# SdhE and an antibody Fv: a walk along the interface

Start with a lysine. It sits on one face of a small helical protein, and both chains of the antibody close in on it: greasy side chains lie along its stem, and backbone atoms reach it with hydrogen bonds.

The protein is SdhE, from Rhodobacterales, a factor that helps attach FAD to succinate dehydrogenase. Our binder is an antibody Fv, VH plus VL. Every structure and every verdict on binding here is computed; nothing has been measured.

Target, SdhE (possibly one domain of it): MKQSSSKEPRDIREKRLRMRSMRRGTKEMDIILEGFVAMSLSNFDNGTLDEYEALLDENDQDLYQWISGQTDIPSQHTKVINLIKTYLHHKRG

Starting binder: VH: EVQLVQSGAEVKKPGESLKISCKGSGYPSDKNLTGWVRQMPGKGLEWMGIILPDFVVERYSPSFQGQVTISADKSISTAYLQWSSLKASDTAMYYCARFDESTNTLAFWGQGTLVTVSS VL: DIQMTQSPSSLSASVGDRVTITCRASQSIGNKLNWYQQKPGKAPKLLIYAASKLQSGVPSRFSGSGSGTDFTLTISSLQPEDFATYYCQQDHGADMTFGQGTKVEVK

Structure prediction before any mutation:
């Protein structure tokens, strides 16, 4: 059973995902994701972490377009993109 | 052609507030990412922070977090740097710079705003 | 978080000299390094981006190299207008820190 014998420790996983969030291909996504993970990452359950990690595999142009509402959000990313949009909304007040 | 015009030089006393501006024109991208850089007299360049006006989301250098406020008004293509209570150590030249998508970095710079804070 | 260390802090050179300035990052930044030139009383001017790419309008005597943690700016044959202060800057994330600068002076 891979899960019982090869689990990445939570603190190591969080560091890895924070690094991937802070080091994007566009400056816009650096700003958005660095702020989002600083606020939110430590509170995610493992399922949400899995979905966030999958989102980080997407290209930055697509991410920006989904977050800004320029294009429709793919169904597999709806939960996490909406969490990011909620973060951005509260940041603006 | 891209132009960044900063507000004029300021002479202030400690404890006073100040808001300086950086207005852009001719920018080819609608995103208007703007960074701020401090240069104290005779010293090097110090990164202060950056703002993404689309969401009014800013990130500060740790040294400047809580020391200044970076803001923007996208409708007039203007970014701002603001102090609620100036100190003598805030005496410096302040530059704004805007992001160029073709280089993926800060290629356009304002002329600078000299801020002098003395009693 | 990412510290940028330039070397040397100053140097004296003559027109025609080959000038080399180094910049070291405290952790890997890939190719996310820029070089700027600044003359007294003027705003910084971008010379090199992405470690090695020449900004439009910058003379070809300027070149950049390196990746990871160690980077170099080279001026192949120094000209009178090249006496200035040079800064490296990392842009690996939102915190875009500068090196302390290298002043290139007339010998």
């Amino acid at each position: 059973m891979k899960q019982s014998s090869s689990k990445e420790p939570r603190d190591i996983r969080e560091k890895r995902l924070r690094m991937r969030s802070m080091r994007r291909g566009t400056k816009e996504m650096d700003i958005i994701l660095e702020g989002f993970v600083a606020m939110s990452l430590s509170n995610f359950d493992n399922g949400t972490l899995d979905e966030y990690e999958a989102l980080l595999d997407e290209n930055d142009q697509d991410l920006y377009q989904w977050i800004s509402g320029q294009t429709d959000i793919p169904s597999q990313h709806t939960k996490v993109i909406n969490l990011i949009k909620t973060y951005l909304h509260h940041k603006r007040g | 052609e891209v132009q960044l015009v900063q507000s004029g030089a300021e002479v202030k006393k400690p404890g006073e507030s100040l808001k300086i501006s950086c207005k852009g024109s001719g920018y080819p991208s609608d995103k208007n990412l703007t960074g701020w850089v401090r240069q104290m007299p005779g010293k090097g360049l110090e990164w202060m922070g950056i703002i993404l006006p689309d969401f009014v989301v800013e990130r500060y250098s740790p040294s400047f977090q809580g020391q200044v406020t970076i803001s923007a008004d996208k409708s007039i293509s203007t970014a701002y740097l603001q102090w609620s209570s100036l100190k003598a150590s805030d005496t410096a030249m302040y530059y704004c710079a805007r992001f160029d998508e073709s280089t993926n970095t800060l290629a356009f710079w304002g002329q600078g705003t000299l801020v002098t804070v003395s009693s | 978080d990412i510290q940028m260390t330039q070397s040397p802090s100053s140097l004296s050179a003559s027109v025609g000299d080959r000038v080399t300035i180094t910049c070291r990052a405290s952790q890997s930044i890939g190719n996310k390094l820029n070089w700027y030139q600044q003359k007294p009383g003027k705003a910084p001017k971008l010379l090199i981006y992405a470690a090695s790419k020449l900004q439009s309008g910058v003379p070809s005597r300027f070149s950049g190299s390196g990746s990871g943690t160690d980077f170099t700016l080279t001026i192949s044959s120094l000209q009178p207008e090249d006496f200035a202060t040079y800064y490296c800057q990392q842009d690996h994330g939102a915190d875009m820190t500068f090196g302390q600068g290298t002043k290139v002076e007339v010998k």

Residues are counted straight along each chain, not by an antibody numbering scheme.

Our lysine is the target's Lys27. VH Leu33 and Phe99 and VL Met96 rest against it, while VL Asp91 and Gly93 bond to it through their backbones. Next door is a greasy patch, where VH Phe55 sits among the target's Ile32, Tyr64, Ile67, Ser68 and Leu88. Charge frames the rest: VH Arg59 pairs with the target's Glu34, and VH Glu58 with its Lys91.

This design is our first parent. Each variant is compared with the current parent and replaces it only if it is predicted to be better. Try guessing each result before I give it.

## Histidine in place of VH Leu52, lysine in place of VH Phe55, tryptophan in place of VL Lys32

In the parent, VH Leu52 lies against the target's Glu28, Ile31 and Ile32. VH Phe55 fills the greasy patch, and VL Lys32 only comes near the target's Arg24.

In the presence of these three replacements, binding to the target appears greatly diminished, by prediction. The parent stays.

The model can't place this variant reliably, so there are no new contacts to read. A likely factor is the loss of greasy surface at 52 and 55, but the three replacements can't be separated.

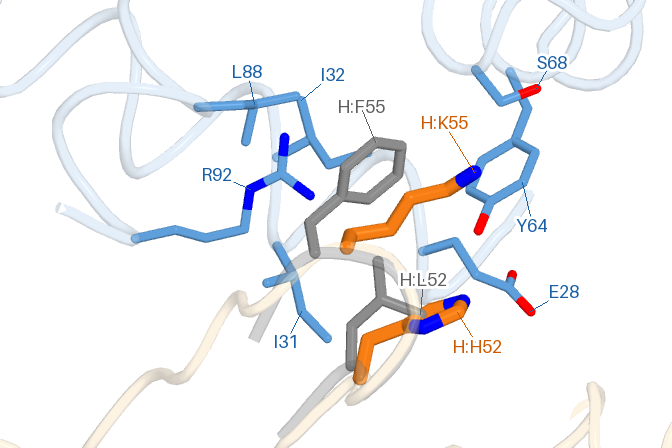
Lysine in place of VH Phe55 and histidine in place of VH Leu52, laid onto the earlier design's pose near the target's Ile31, Ile32, Tyr64 and Leu88; old side chains are gray, new ones orange and target residues blue. Dashes in these pictures mark polar contacts in a single prediction; the text goes by what most predictions agree on, which may be fewer bonds.

## Lysine in place of VH Glu101

VH Glu101 sits close to the target's Glu28, negative beside negative. Lysine reverses the binder's charge.

Lysine for Glu101 on the target: a probable wash, say the predictions. The parent stays.

The new lysine makes no steady contact with the target. The awkward pairing is gone, but no salt bridge replaces it, which may be why little changes.

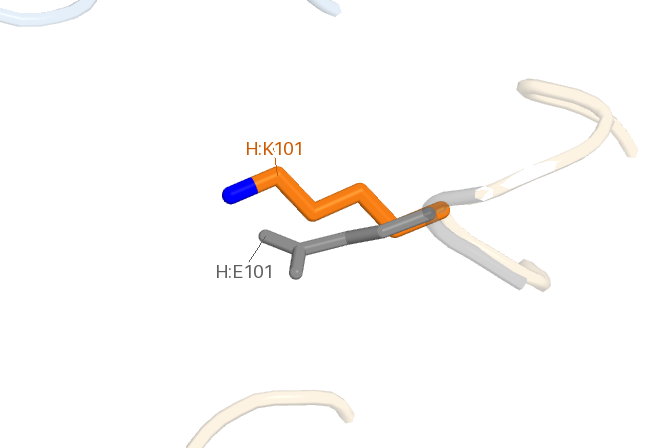
Lysine in place of VH Glu101, with no target residue close enough to be drawn.

## Threonine in place of VH Lys31, aspartate in place of VH Asn104, tyrosine in place of VL His92

VH Lys31 lies along the target's Glu28 and Tyr64. VH Asn104 skims Gly25, Thr26 and Lys27. VL His92 both hydrogen-bonds to the target's Arg23 and rests against it.

As for this trio, the binder is predicted to end up binding about as well as before. The parent stays.

Thr31 loses steady contact, and Asp104 brings a negative charge near the target's Glu28 as VH Glu101 moves out of its range. Tyr92 still lies against Arg23, without the hydrogen bond. Gains and losses may be cancelling, but the trio can't tell us.

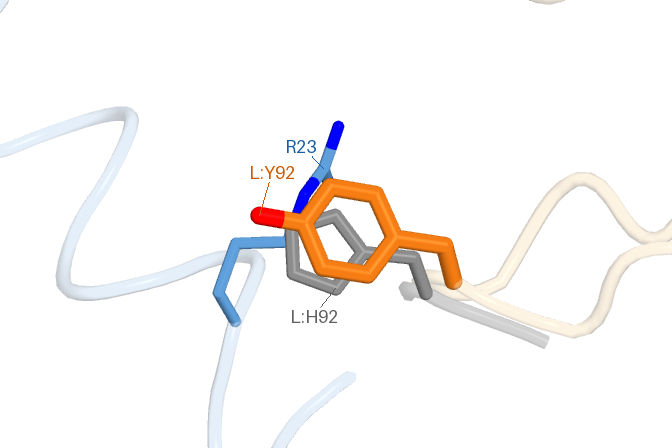
Tyrosine in place of VL His92, beside the target's Arg23.

## Tyrosine in place of VL His92

Here is that last replacement alone. The histidine it removes bonds to the target's Arg23 and rests against it.

In the presence of tyrosine at 92, binding to the target appears unaffected, by prediction. The parent stays.

Tyr92 keeps both contacts, and the backbone of VL Ala94 gains a hydrogen bond to the target's Glu34. Both side chains are aromatic and polar, which probably explains the easy exchange.

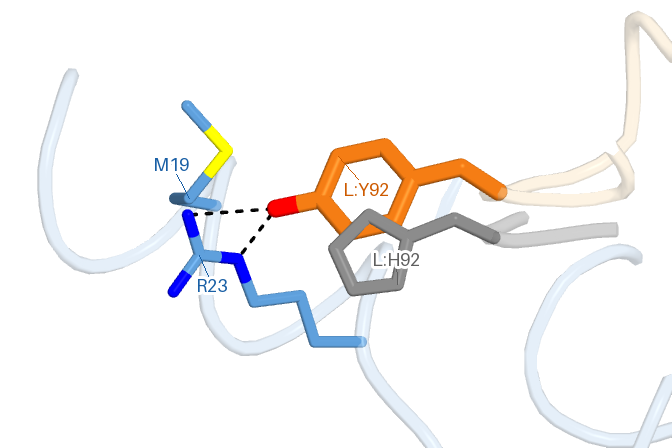
Tyrosine in place of VL His92, with the target's Met19 and Arg23.

## Serine in place of VL Asp91

VL Asp91 meets the target's Lys27 through its backbone, not its side chain.

Serine for Asp91 on the target: a probable improvement, on the computed evidence. This variant becomes the parent.

Ser91 keeps the same backbone bond. The visible change is in the other chain: VH Glu101 now rests against the target's Thr26, and its side chain bonds to the backbone of Lys27. Those contacts may account for the gain, though they don't show how serine brings them about.

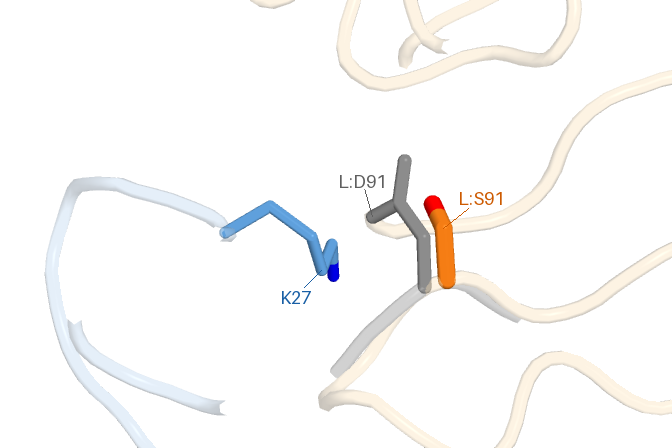
Serine in place of VL Asp91, at the target's Lys27.

## Aspartate in place of VH Asn104

We have seen this replacement in company; now it is alone, on the new parent. VH Asn104 has only a light brush with the target's Lys27.

As for aspartate at 104, the binder is predicted to end up binding worse. The parent stays.

Asp104 has the same light brush, but VH Glu101 loses Thr26 and its bond to the backbone of Lys27, and VH Arg59 comes away from Ile31. A second negative charge near Glu101 may be what unsettles it.

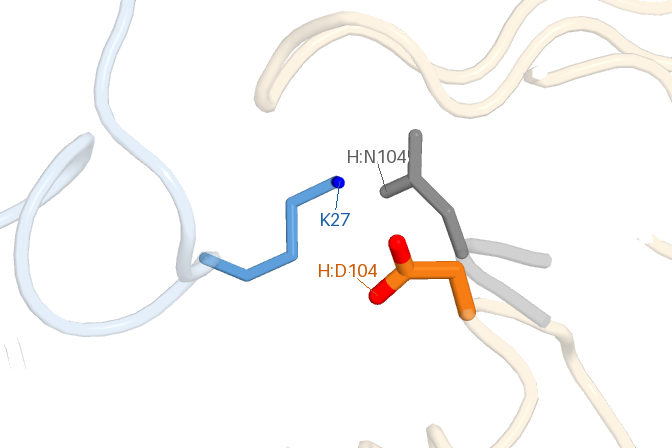
Aspartate in place of VH Asn104, near the target's Lys27.

## Glycine in place of VH Lys31

VH Lys31 lies against the target's Glu28 and Tyr64. Glycine removes the side chain altogether.

In the presence of glycine at 31, binding to the target appears diminished, by prediction. The parent stays.

Only a faint touch on Glu28 remains. VH Arg59 also leaves Ile31, and VL Met96 leaves Lys27. Losing the side chain's contact surface probably matters, although threonine lost the same contacts earlier, in company, with no predicted cost.

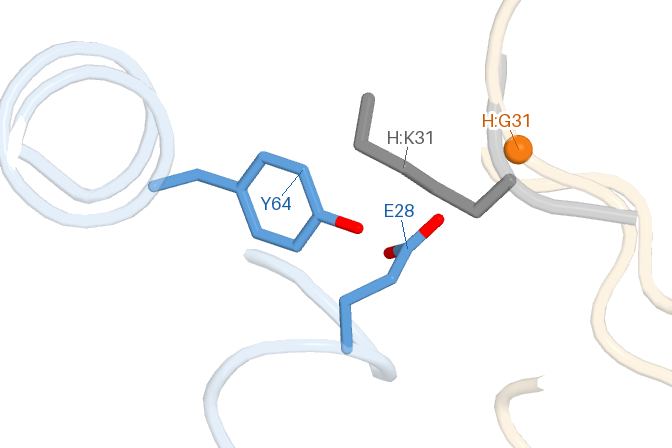
Glycine in place of VH Lys31, facing the target's Glu28 and Tyr64.

## Glutamate in place of VH Asp54

VH Asp54 hydrogen-bonds to the target's Tyr64. Glutamate carries the same charge on a slightly longer side chain.

Glutamate for Asp54 on the target: a probable wash, again only as computed. The parent stays.

Glu54 grazes Tyr64 and Arg92, and the hydrogen bond is no longer seen. The similar chemistry of the two side chains may be why the loss costs so little.

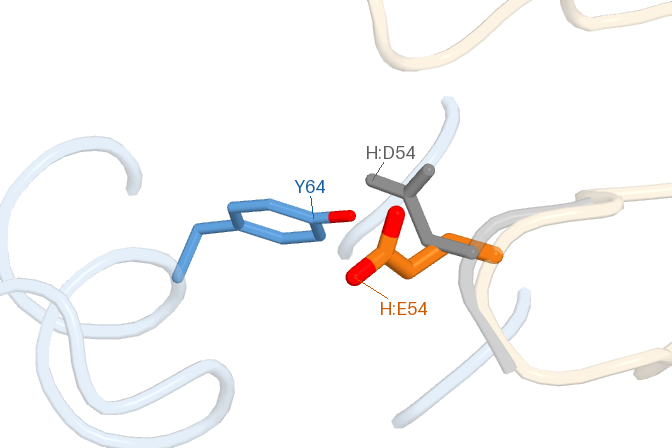
Glutamate in place of VH Asp54, near the target's Tyr64.

## Methionine in place of VH Val57, tyrosine in place of VH Arg59, histidine in place of VH Glu101

VH Val57 touches the target's Ile31, Leu88 and Lys91. VH Arg59 lies against Ile31, Glu34 and Gly35 and forms a salt bridge with Glu34. VH Glu101 holds Thr26 and the backbone of Lys27, close to Glu28.

As for this trio, the binder is predicted to end up binding far worse. The parent stays.

Met57 keeps its neighbors and adds Tyr87. Tyr59 keeps only Glu34, without the salt bridge. His101 turns to Glu28, with a hydrogen bond. Elsewhere, VH Lys31 loses both its contacts, and VL His92 its bond to Arg23. So wide a loss fits the result, but no single replacement can be blamed.

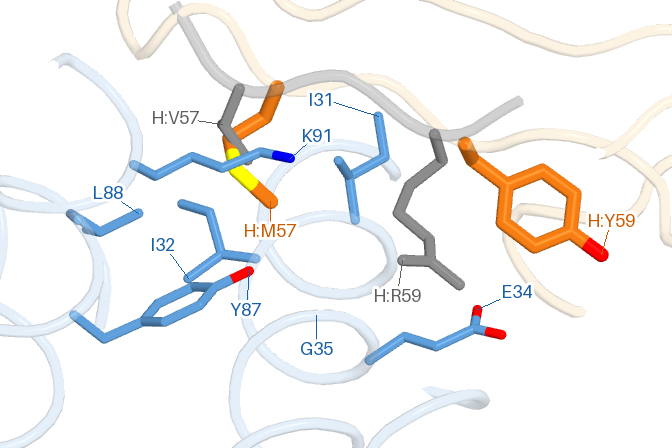
Methionine in place of VH Val57 and tyrosine in place of VH Arg59, among the target's Ile31, Glu34, Tyr87, Leu88 and Lys91.

## Glutamate in place of VH Leu33, leucine in place of VH Phe55, lysine in place of VH Glu101

VH Leu33 rests on the target's Lys27. VH Phe55 fills the greasy patch, and VH Glu101 holds Thr26 and the backbone of Lys27.

In the presence of these three replacements, binding to the target appears greatly diminished, by prediction. The parent stays.

Once more the model offers no pose we can trust, so the contacts can't explain the result. Leucine is greasy but smaller than phenylalanine, so it may fill the patch poorly; how much that counts here is unknown.

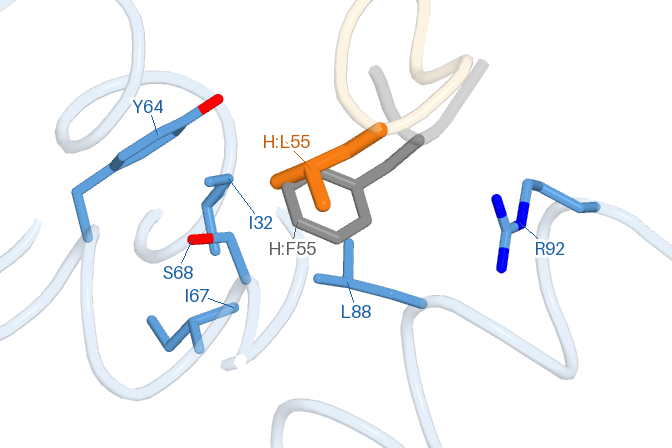
Leucine in place of VH Phe55, facing the target's Ile32, Tyr64, Ile67, Ser68 and Leu88.

## Glutamate in place of VH Asp54, asparagine in place of VH Arg59, tyrosine in place of VL His92

VH Asp54 bonds to the target's Tyr64. VH Arg59 has its salt bridge with Glu34 and lies against Ile31 and Gly35. VL His92 bonds to Arg23 and rests against it.

These three replacements on the target: a probable improvement, as modelled. This variant becomes the parent.

Glu54 now bonds to Tyr64 and rests against it too. Asn59 trades the salt bridge for a hydrogen bond to Glu34. Tyr92 stays against Arg23 without its bond. Glutamate and tyrosine were each neutral alone, on earlier parents, so asparagine may be the helpful part, or the combination may be.

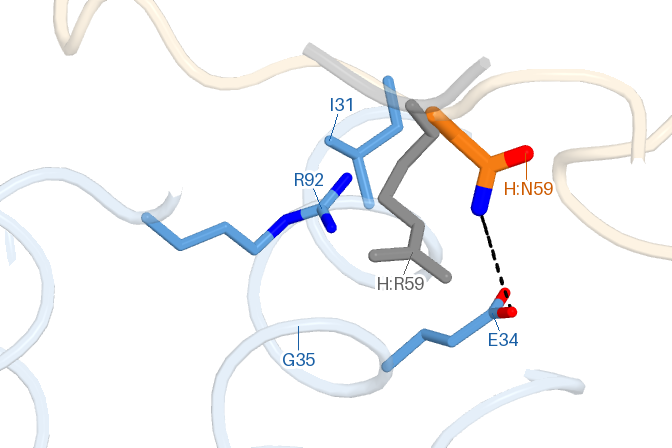
Asparagine in place of VH Arg59, near the target's Ile31, Glu34, Gly35 and Arg92.

## Leucine in place of VL Ala94

VL Ala94 lightly touches the target's Lys27, Asp30, Ile31 and Glu34. Leucine offers more greasy surface.

As for leucine at 94, the binder is predicted to end up binding worse. The parent stays.

Leu94 does settle against Lys27, Asp30 and Ile31. VH Leu33 gains Glu28, VH Glu101 gains contact with the side of Lys27, and the backbone of VH Asp30 bonds to Tyr64. But VH Ile50 loses Ile31, and VH Glu54 loses Tyr64 entirely. The bulkier side chain may be pushing good neighbors aside.

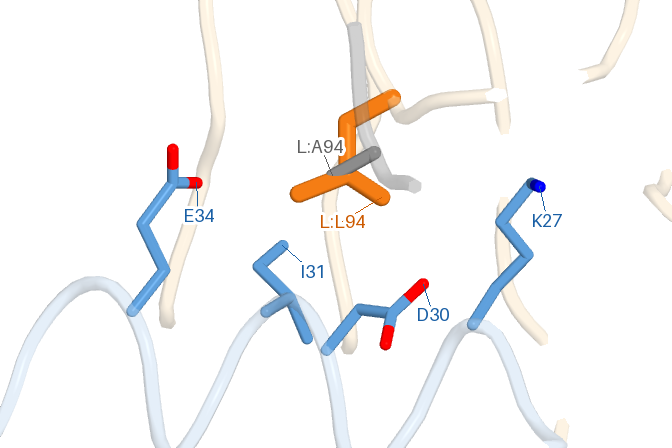
Leucine in place of VL Ala94, among the target's Lys27, Asp30, Ile31 and Glu34.

## Glycine in place of VH Asn32, leucine in place of VH Phe99, leucine in place of VL Ala94

VH Asn32 has no steady contact with the target. VH Phe99 rests on Lys27, and VL Ala94 makes its usual light touches.

In the presence of this trio, binding to the target appears diminished, by prediction. The parent stays.

Gly32 touches nothing steadily, Leu99 stays on Lys27, and Leu94 again lies against Lys27, Asp30 and Ile31. VH Leu33 and Leu52 gain contacts with the helix, while Lys31 loses Glu28, Ile50 loses Ile31 and Val57 loses Leu88. Leucine at 94 was unfavorable alone, so its bulk may contribute; the other two remain untested.

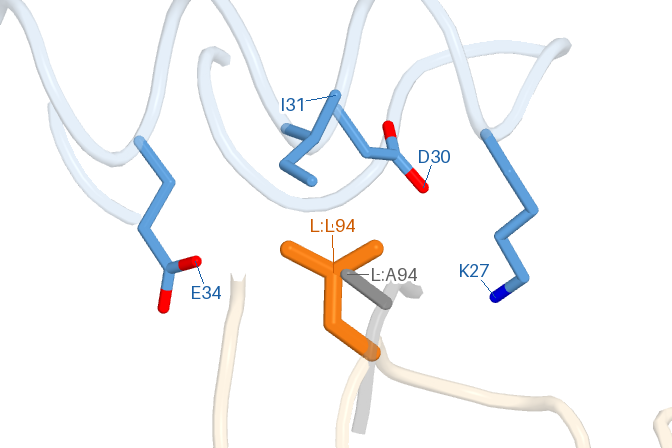
Leucine in place of VL Ala94, in this variant, with the target's Lys27, Asp30, Ile31 and Glu34.

## Threonine in place of VH Asp30, arginine in place of VH Asn59, lysine in place of VH Glu101

VH Asp30 has no steady contact. VH Asn59 bonds to the target's Glu34, and VH Glu101 holds Thr26 and the backbone of Lys27.

This trio on the target: a probable impairment, according to the model. The parent stays.

Thr30 is still without a contact. Arg59 regains its salt bridge with Glu34, and Lys101 forms one with Glu28. Yet VH Lys31 loses both Glu28 and Tyr64. Two new charge pairs don't rescue the variant, perhaps because the contacts given up were worth more.

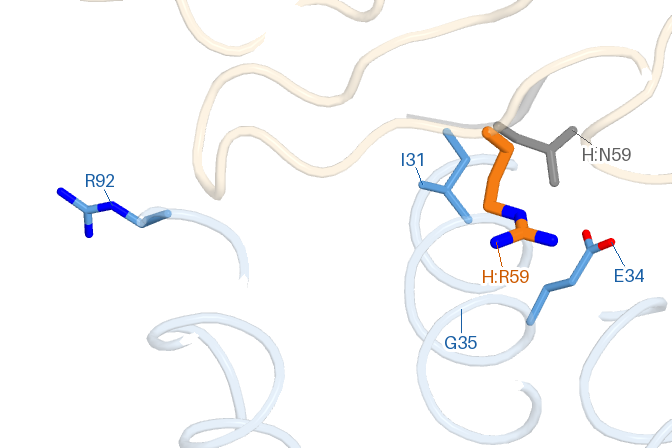
Arginine in place of VH Asn59, near the target's Ile31, Glu34, Gly35 and Arg92.

## Arginine in place of VH Asn59, lysine in place of VH Glu101, threonine in place of VL Gly93

Asn59 and Glu101 hold the target as before. VL Gly93 bonds through its backbone to Lys27.

As for this trio, the binder is predicted to end up binding far worse. The parent stays.

Both salt bridges form again, to Glu34 and Glu28. Thr93, however, only skims Lys27 and Asp30, and the backbone bond is gone. Threonine's added bulk may be in the way, though the result belongs to all three replacements.

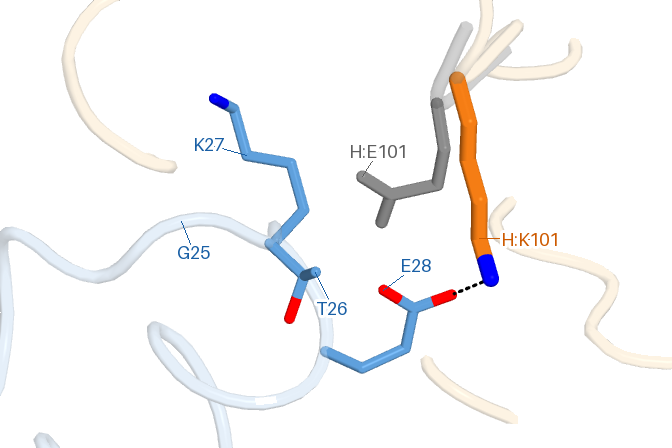
Lysine in place of VH Glu101, near the target's Gly25, Thr26, Lys27 and Glu28.

## Glycine in place of VH Asn32, aspartate in place of VH Asn104, leucine in place of VL Ala94

VH Asn32 has no steady contact, VH Asn104 brushes Lys27, and VL Ala94 touches its four neighbors lightly.

In the presence of these replacements, binding to the target appears diminished, by prediction. The parent stays.

Gly32 and Asp104 do no more than the residues they replace, while Leu94 lies against Lys27, Asp30 and Ile31. VH Leu33, Leu52 and Asn59 gain contacts, but VH Ile50 and Val57 lose theirs with Ile31 and Leu88, and VL Gly93 loses its backbone bond to Lys27. Crowding by Leu94 is again a possible cause.

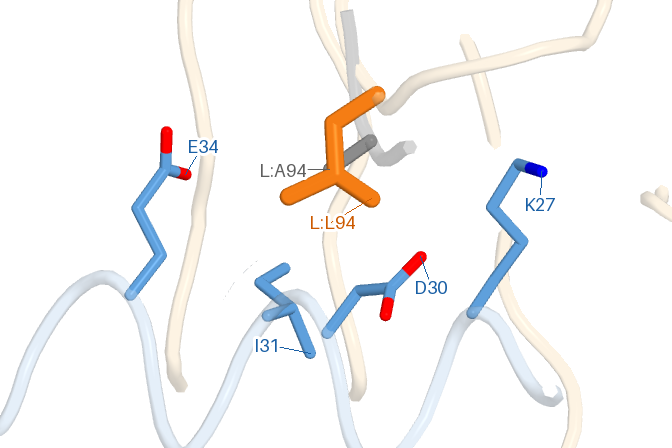
Leucine in place of VL Ala94, in this variant, beside the target's Lys27, Asp30, Ile31 and Glu34.

## Leucine in place of VH Phe99, lysine in place of VH Glu101, leucine in place of VL Ala94

VH Phe99 rests on Lys27, VH Glu101 holds Thr26 and the Lys27 backbone, and VL Ala94 touches lightly.

This trio on the target: a probable impairment, as predicted. The parent stays.

Leu99 remains on Lys27, Lys101 pairs with Glu28, and Leu94 reaches Lys27, Asp30, Ile31 and Glu34. VH Leu33 and Leu52 gain ground, but Lys31, Ile50 and Val57 each lose a contact. The added contacts evidently don't make up for what goes, and the blame can't be divided.

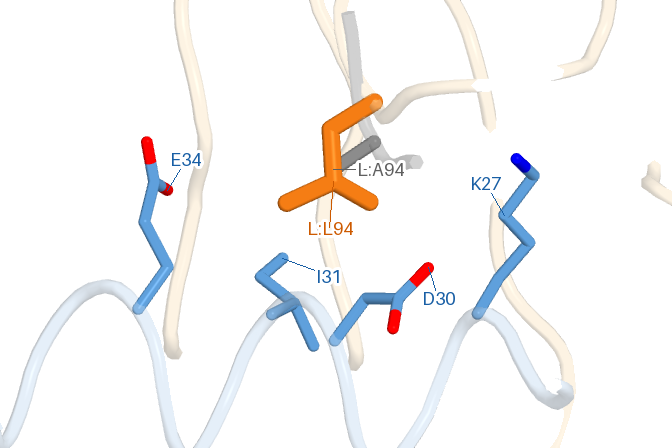
Leucine in place of VL Ala94, in this variant, against the target's Lys27, Asp30, Ile31 and Glu34.

## Arginine in place of VH Asn59, leucine in place of VH Phe99, threonine in place of VL Gly93

VH Asn59 bonds to Glu34, VH Phe99 rests on Lys27, and VL Gly93 bonds to Lys27 through its backbone.

As for this trio, the binder is predicted to end up binding worse. The parent stays.

Arg59 pairs with Glu34, and Leu99 keeps Lys27. Thr93 merely grazes Met22, Lys27 and Asp30. VH Asn104 gains a bond to the backbone of Gly25, but VH Glu54 loses Tyr64. The lost backbone bond at 93 may matter, with the same doubt as before.

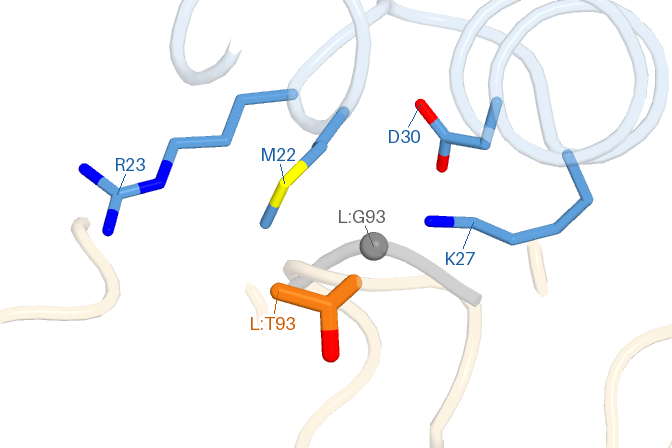
Threonine in place of VL Gly93, near the target's Met22, Arg23, Lys27 and Asp30.

## The design that stands at the end

The overall best is the parent we have just been using. It differs from the start by glutamate at VH 54, asparagine at VH 59, serine at VL 91 and tyrosine at VL 92. It is predicted to bind far better than the starting design, with a confidently modelled interface.

Final binder: VH: EVQLVQSGAEVKKPGESLKISCKGSGYPSDKNLTGWVRQMPGKGLEWMGIILPEFVVENYSPSFQGQVTISADKSISTAYLQWSSLKASDTAMYYCARFDESTNTLAFWGQGTLVTVSS VL: DIQMTQSPSSLSASVGDRVTITCRASQSIGNKLNWYQQKPGKAPKLLIYAASKLQSGVPSRFSGSGSGTDFTLTISSLQPEDFATYYCQQSYGADMTFGQGTKVEVK

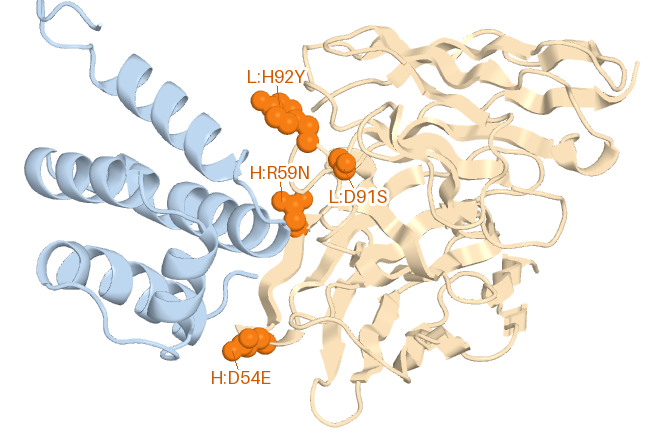
The whole final complex, with the target in pale blue, the binder in pale orange, and the side chains that differ from the start as orange spheres.

## What this target wants from a binder

The predictions favor a large aromatic side chain at VH 55, in the patch around Tyr64 and Leu88. Lysine and leucine there both appeared in variants that fell far behind, though never alone. Greasy residues at VH 33, 50, 52 and 57 suit the neighboring helix and the stem of Lys27; polar or charged replacements at 33 and 52 came only in those same poor groups.

Around Lys27, keep VL 93 as glycine and VL 94 small. Leucine at 94 is unfavorable alone; threonine at 93 was tested only in company. Serine at VL 91 is favored over aspartate, and that replacement was tested alone. Phenylalanine at VH 99 is the safe choice, since leucine was never isolated.

At the charged and polar edge, VH 54 accepts either acid, and VL 92 accepts histidine or tyrosine beside Arg23. Lysine at VH 31 is favored over glycine; threonine is less clear. Asparagine at VH 59 looks better than arginine, but only from grouped replacements. At VH 101, glutamate is preferred in the later parents, again from groups, while lysine alone was neutral at the start. Avoid aspartate at VH 104, which did worse alone.

The broader lesson is that a new contact, even a salt bridge, is not automatically a gain. Check what the neighbors give up for it. And whether any of these designs truly binds SdhE is still unknown.